# Mutations in a minibinder against a bacterial divergent 4Fe-4S mono-cluster domain-containing protein

The starting design is an 81-residue helical minibinder that meets its target, a bacterial divergent 4Fe-4S mono-cluster domain-containing protein, mainly through helices 3 and 4.

Target sequence: MPTRLQSYEAPGITVTFDPTVCTHSAVCLRGLPAVFDVRRKRWIHAEAASADEVAAQVARCPSGALQVVREPQAD

Starting design: SSREDALIEFIRENASEEDRRRLERVLANPKYRREFRRMVENNFDEIADHAGPGASLKDIMEPLMTLGLMLLALIAAKEDQ

In silico complex, binder last:
Amino acid sequence: MPTRLQSYEAPGITVTFDPTVCTHSAVCLRGLPAVFDVRRKRWIHAEAASADEVAAQVARCPSGALQVVREPQAD
Amino acid sequence: SSREDALIEFIRENASEEDRRRLERVLANPKYRREFRRMVENNFDEIADHAGPGASLKDIMEPLMTLGLMLLALIAAKEDQ
């Protein structure tokens, strides 16, 4: 199954990125540089900040190219 | 490198005039050029793997250009401060 989405998993949270939607504003790179840095292999390190901080920064993406998915846990 | 050169050409042919100007400033500065090259070399294989077998060069260059344009925007914002 072909997919354009990049997926970067961390414990309890996954960040996805759709490069066809991105408007390249660099809001993420400026807002959480420990998490978002395109110079690195695996440019999104979702584990480098709290899940709440990552989710808040992802919500600031102006195009919606970044999304978060919380992994369901067994109840 | 040939990967870096390919992306440079792709940006020159496909990006806005503003993004092309940003690219040329980055390429003229050795520190920023090294950052641009690192972005290319560190992301090319992962993008190619996601594109899958039979992917064209364009299928790799478009997502790679997106990451490159983000880096260009970041550098431009630093210079504006």
């Amino acid at each position: 199954m072909p997919t354009r989405l990049q997926s970067y998993e961390a414990p309890g949270i996954t960040v996805t990125f759709d490069p066809t939607v991105c408007t390249h504003s660099a809001v993420c790179l400026r807002g959480l540089p420990a998490v978002f840095d395109v110079r690195r292999k695996r440019w999104i390190h979702a584990e480098a900040a709290s899940a709440d901080e990552v989710a808040a920064q992802v919500a600031r993406c102006p195009s919606g190219a970044l999304q978060v998915v919380r992994e369901p846990q067994a109840d | 490198s040939s990967r870096e050169d390919a992306l440079i050409e792709f940006i020159r042919e496909n990006a806005s005039e503003e993004d092309r100007r940003r690219l040329e400033r980055v390429l003229a500065n050795p520190k920023y050029r090294r950052e641009f090259r690192r972005m290319v070399e560190n992301n090319f294989d992962e993008i190619a793997d996601h594109a899958g077998p039979g992917a064209s060069l364009k299928d790799i260059m478009e997502p790679l250009m997106t990451l490159g344009l983000m880096l260009l925007a970041l550098i431009a914002a630093k210079e504006d401060q």

Binder helix 3 lies along the target loop from V38 to K41. Helix 4 sets L67 and M70 against target F17 and W43, L69 against H24, and L74 against L29 and R30. All structures and binding changes described here are computed, and none has been checked by experiment. Each trial mutates the parent sequence, meaning the best design up to that point.

## Trial 1: E35Y

E35Y makes predicted binding essentially no different. In helix 3, tyrosine still packs against target R39 but gives up the glutamate's salt bridge, which therefore appears dispensable. The parent keeps E35.

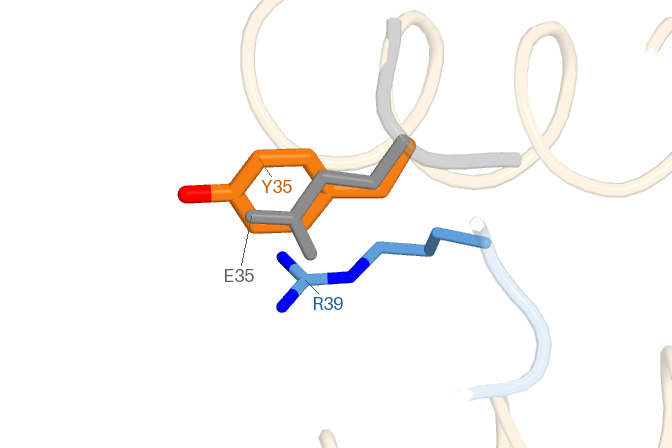
E35Y beside target R39, with the old side chain gray, the new one orange and target residues blue. These views use one predicted model apiece and draw its polar contacts as dashes; the discussion ignores those that don't recur across predictions.

## Trial 2: L69H

The L69H variant is predicted to be less able to bind and is set aside. Both side chains touch target H24 from helix 4, so the more polar histidine may simply be a poorer packing partner.

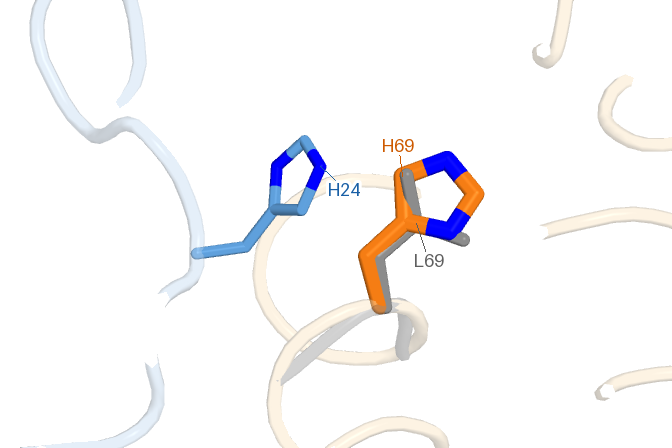
L69H with target H24.

## Trial 3: N42E and L69T

Applied to the parent sequence, N42E with L69T disfavors modelled binding and is not kept. Binder E42 loses the asparagine's hydrogen bond to the target R39 backbone and its contact with K41, although binder R38 now bonds to that backbone. T69 adds a hydrogen bond to target H24. Either mutation could be responsible.

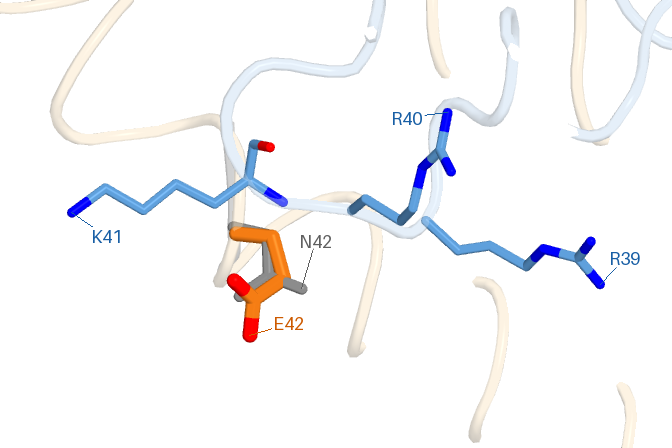
N42E with target R39, R40 and K41.

## Trial 4: M39G

M39G is expected to lower affinity sharply and is discarded. The helix 3 methionine packs against target V38, whereas glycine only grazes V38 and R39. Lost nonpolar contact and glycine's low helix propensity may both contribute.

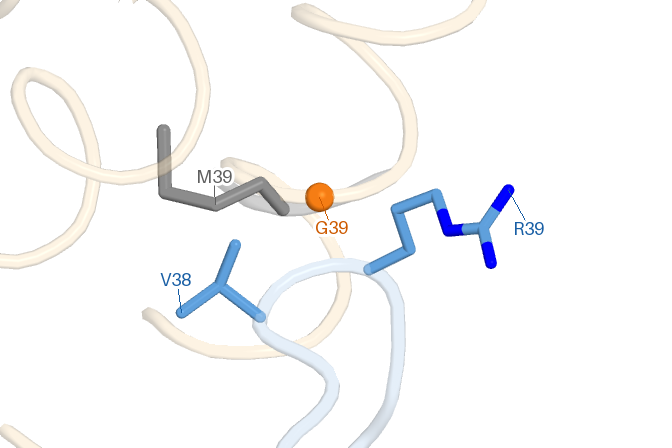
M39G with target V38 and R39.

## Trial 5: M39Y

Following M39Y, the binder is predicted to bind much more weakly, so methionine stays. Tyrosine reaches target V38, but binder E35, N42 and L74 lose packing against target R39, R40 and R30, respectively. Filling the space is apparently insufficient, and a rigid ring may unsettle its neighbors.

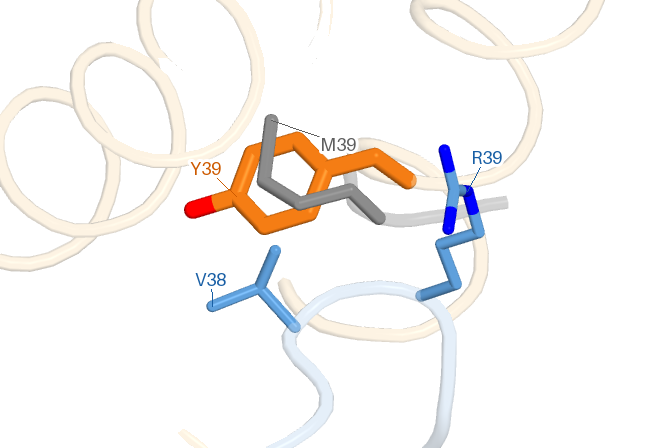
M39Y with target V38 and R39.

## Trial 6: M39E

The computed verdict on M39E is greatly reduced binding, and it is dropped. The model cannot place this variant reliably, so its contacts are unknown. A carboxylate is plausibly a poor match for nonpolar target V38.

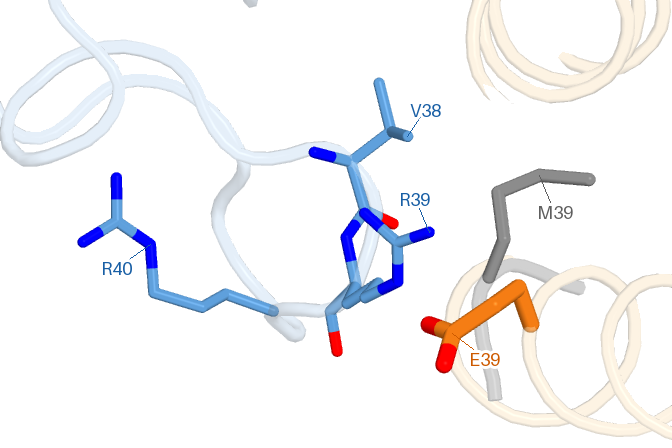
M39E with target V38, R39 and R40.

## Trial 7: L71A and L74D

L71A and L74D together make predicted binding much weaker, and both leucines stay. L71 packs against target V38 and R39, while alanine only brushes L29 and V38. D74 keeps target L29, loses R30 and forms a salt bridge with R39. That ion pair seems not to repay the nonpolar bulk removed from helix 4, though the two effects cannot be separated.

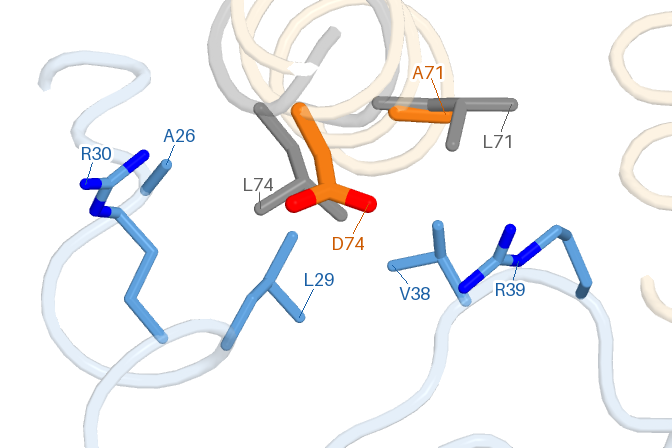
L71A and L74D with target A26, L29, R30, V38 and R39.

## Trial 8: E35D

The E35D variant is predicted to be about as able to bind as the parent, which stands. The shorter acid retains both packing and the salt bridge with target R39, again suggesting a tolerant position.

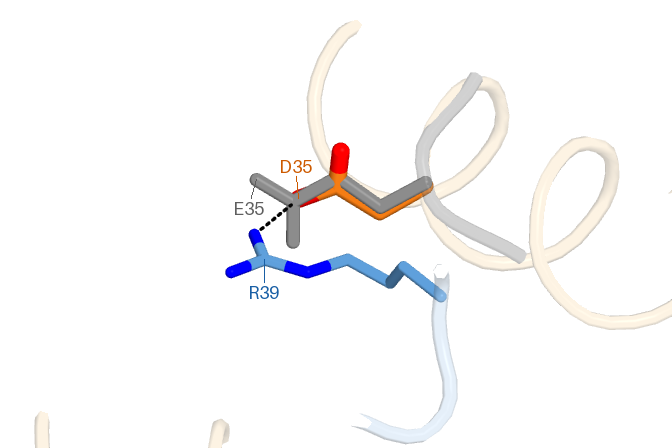
E35D with target R39.

## Trial 9: M39L and N42Q

Applied to the parent sequence, M39L with N42Q strongly disfavors modelled binding and is rejected. Leucine still meets target V38, but glutamine loses the R39 backbone hydrogen bond and the K41 contact. Binder L67 and M70 also lose target F17. Two conservative changes thus seem enough to disturb the fit, with neither one isolated.

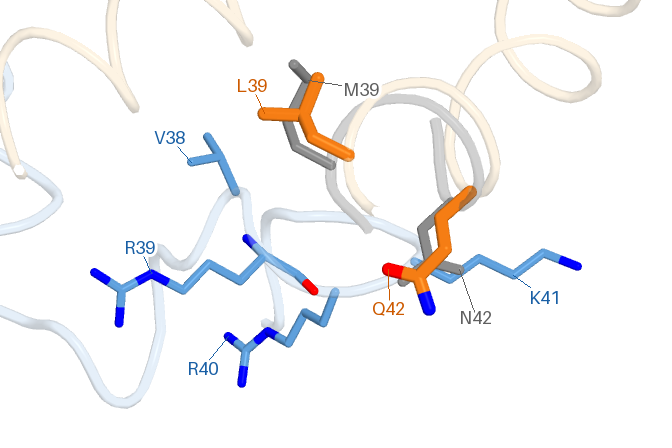
M39L and N42Q with target V38, R39, R40 and K41.

## Trial 10: A51L

A51L is expected to raise affinity and enters the parent sequence. The helix 3 alanine has no consistent target contact, whereas leucine lightly touches T3 and R4, and binder H50 gains packing against target L5. The longer side chain may help engage the target's N-terminal segment.

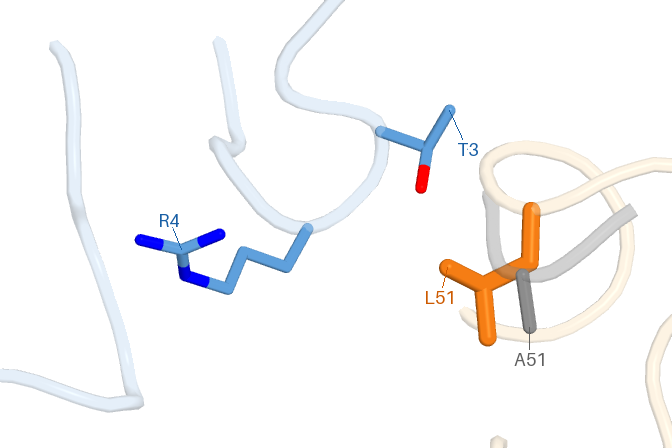
A51L with target T3 and R4.

## Trial 11: M39W and L69Y

Following M39W and L69Y, the binder is predicted to bind far more weakly, and neither is kept. No dependable arrangement of the complex emerges. Large rings may fit poorly where methionine and leucine meet target V38 and H24, but this cannot be checked against contacts.

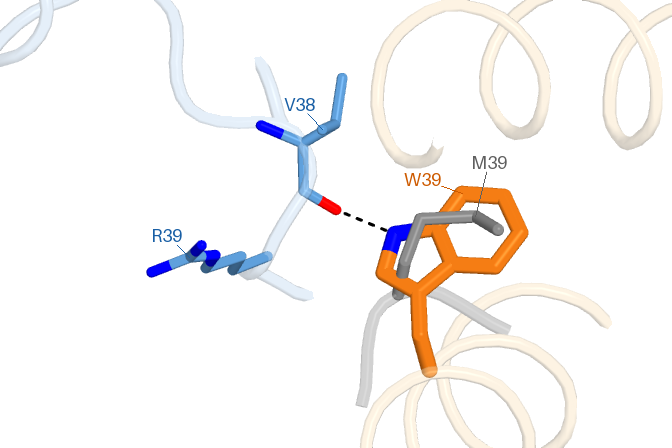
M39W with target V38 and R39.

## Trial 12: L69E

The computed verdict on L69E is reduced binding, so leucine stays. Glutamate keeps contact with target H24 and adds a hydrogen bond to it. That bond may not offset the cost of stripping water from a charged group.

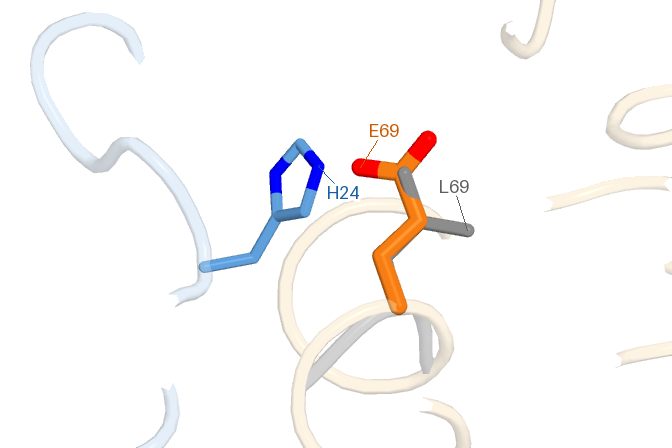
L69E with target H24.

## Trial 13: E46Y and H50Q

E46Y and H50Q make predicted binding much weaker and are not retained. In the parent's helix 3, E46 hydrogen-bonds to the target R42 backbone, and H50 to the backbone of T3 and L5. Y46 instead bonds to the target S7 backbone and R42 side chain and packs against Y8, while Q50 only packs against Q6. The original backbone bonds may matter, but neither mutation is tested alone.

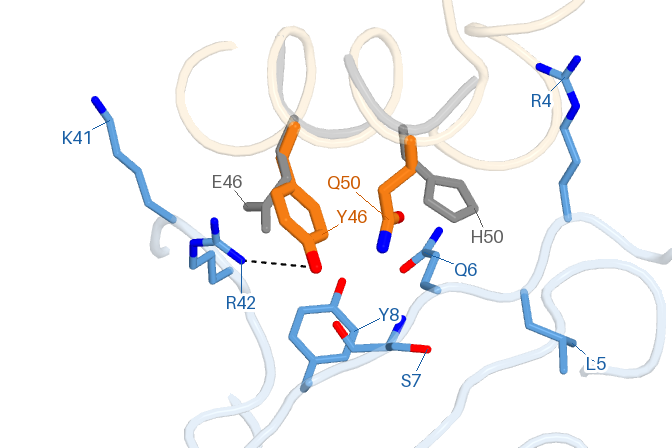
E46Y and H50Q with target R4, L5, Q6, S7, Y8, K41 and R42.

## Trial 14: L74Y

The L74Y variant is predicted to be better able to bind and becomes the parent, retaining A51L. Tyrosine meets the same target residues as leucine, L29 and R30, while binder H50 loses packing against L5. The contacts do not explain the gain, although a ring with a polar tip could suit this partly nonpolar, partly charged site.

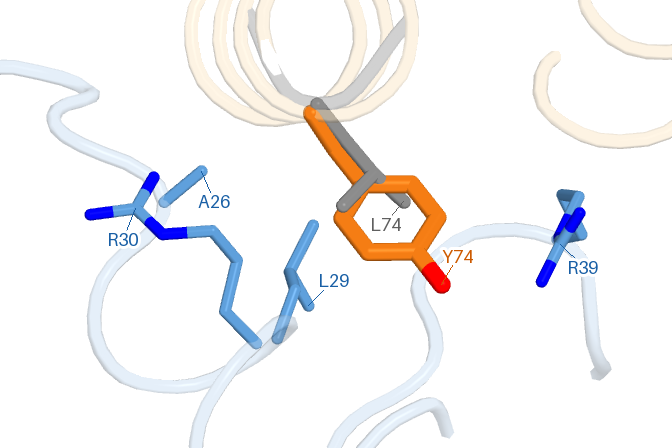
L74Y with target A26, L29, R30 and R39.

## Trial 15: N42D

Applied to the parent sequence, N42D strongly disfavors modelled binding and is dropped. Aspartate still packs against target R40 and K41, but lacks the amide donor and loses the R39 backbone hydrogen bond. Binder E46 also loses its backbone bond to target R42, and D59 its salt bridge to R4. Every replacement tried for N42 forfeits the R39 bond, suggesting that both the amide and its reach matter.

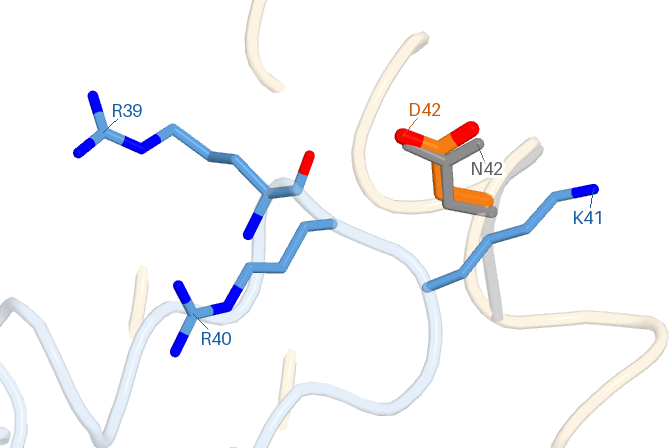
N42D with target R39, R40 and K41.

## Trial 16: L69I

L69I is expected to lower affinity greatly and is set aside. Isoleucine still touches target H24, but binder D19 in helix 2 loses its hydrogen bond to that histidine. Since this isomer is equally nonpolar, leucine's shape probably matters here as well as its hydrophobicity.

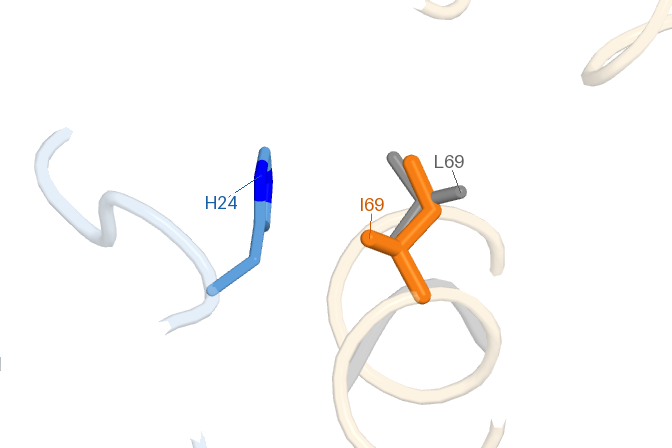
L69I with target H24.

## Trial 17: D59Y

Following D59Y, the binder is predicted to bind more weakly, so aspartate stays. The salt bridge from helix 4 to target R4 disappears, tyrosine finds no lasting partner, and binder L51 loses R4 too. The acid may help hold this arginine in place.

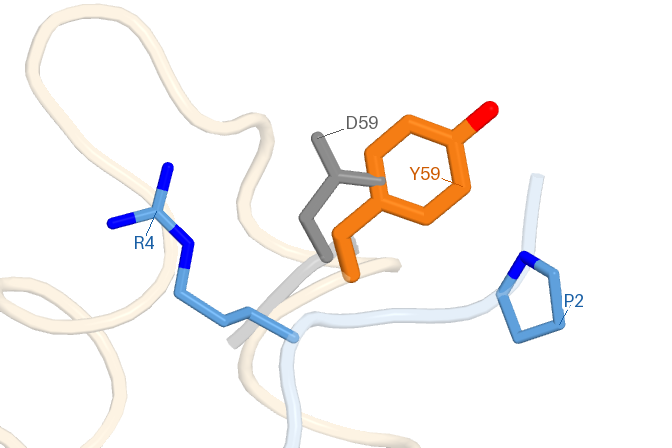
D59Y with target P2 and R4.

## Trial 18: Y74F

The computed verdict on Y74F is reduced binding, and tyrosine is retained. Phenylalanine still packs against target L29 and R30, while binder L51 and D59 lose their contacts with target R4. The hydroxyl appears to contribute, although no hydrogen bond from it to the target is evident.

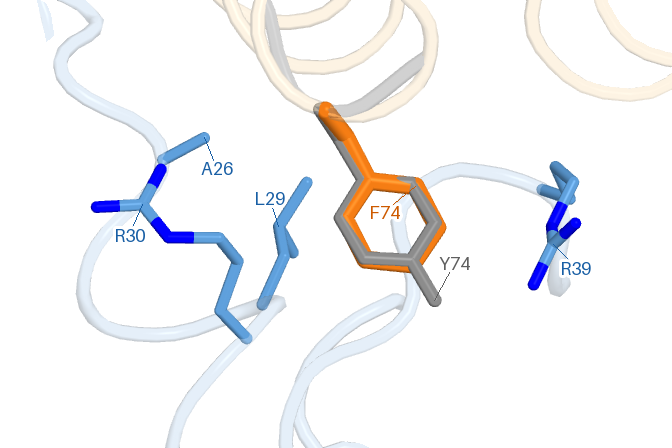
Y74F with target A26, L29, R30 and R39.

## Trial 19: P63D and A77E

P63D and A77E make predicted binding stronger and are carried forward. In helix 4, D63 keeps the proline's contact with target P19 and adds packing and a salt bridge with R4. E77 forms a salt bridge with target R30, which alanine only skims. Both acids complement arginines, but their shares of the gain are unknown.

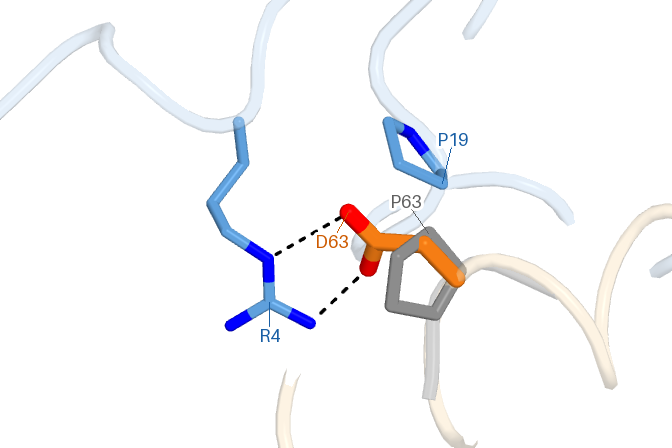
P63D with target R4 and P19.

## The design with A51L, P63D, Y74 and A77E

The best design overall combines A51L, P63D, L74Y and A77E. Its interface is modelled with confidence, and it is predicted to bind far better than the starting design.

Final design: SSREDALIEFIRENASEEDRRRLERVLANPKYRREFRRMVENNFDEIADHLGPGASLKDIMEDLMTLGLMLLAYIAEKEDQ

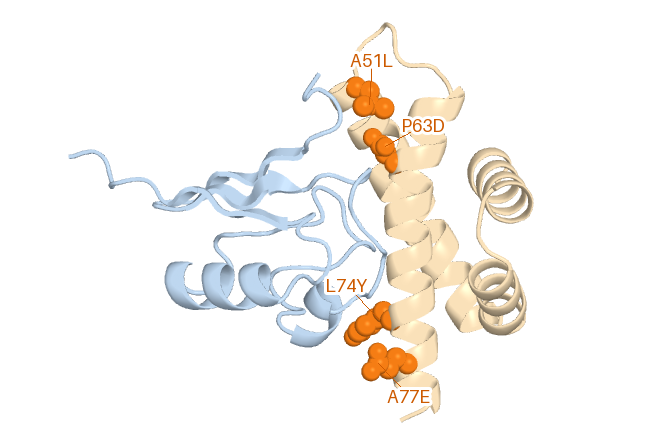
The final complex, with the target pale blue, the binder pale orange and side chains that differ from the start shown as orange spheres.

## What the predictions favor for this target

The predictions favor a closely fitted nonpolar center, with binder M39 against target V38 and L69 against H24. Every variant that replaces either has weaker predicted binding, even when the new residue is hydrophobic. Binder L67, M70 and L71 extend this surface over target F17, V38 and W43, though none is mutated alone.

Around that center, the models favor hydrogen bonds to the target backbone, most clearly from binder N42 to R39. E46 and H50 make similar bonds to target R42 and L5, as do the untested N43 and T66 to V38 and P19. Binder position 74 does best with tyrosine against target L29 and R30, and position 51 with leucine beside R4. Acids appear well suited to target R4, which binder D59, E62 and D63 engage, and to R30, which pairs with E77. The salt bridge from binder position 35 to target R39 seems optional.

The predictions argue against glycine, charge or aromatic bulk at binder position 39, polar or β-branched residues at 69, and trading N42 for an acid. New polar contacts appear most useful when they extend the interface while preserving its existing packing and backbone hydrogen bonds.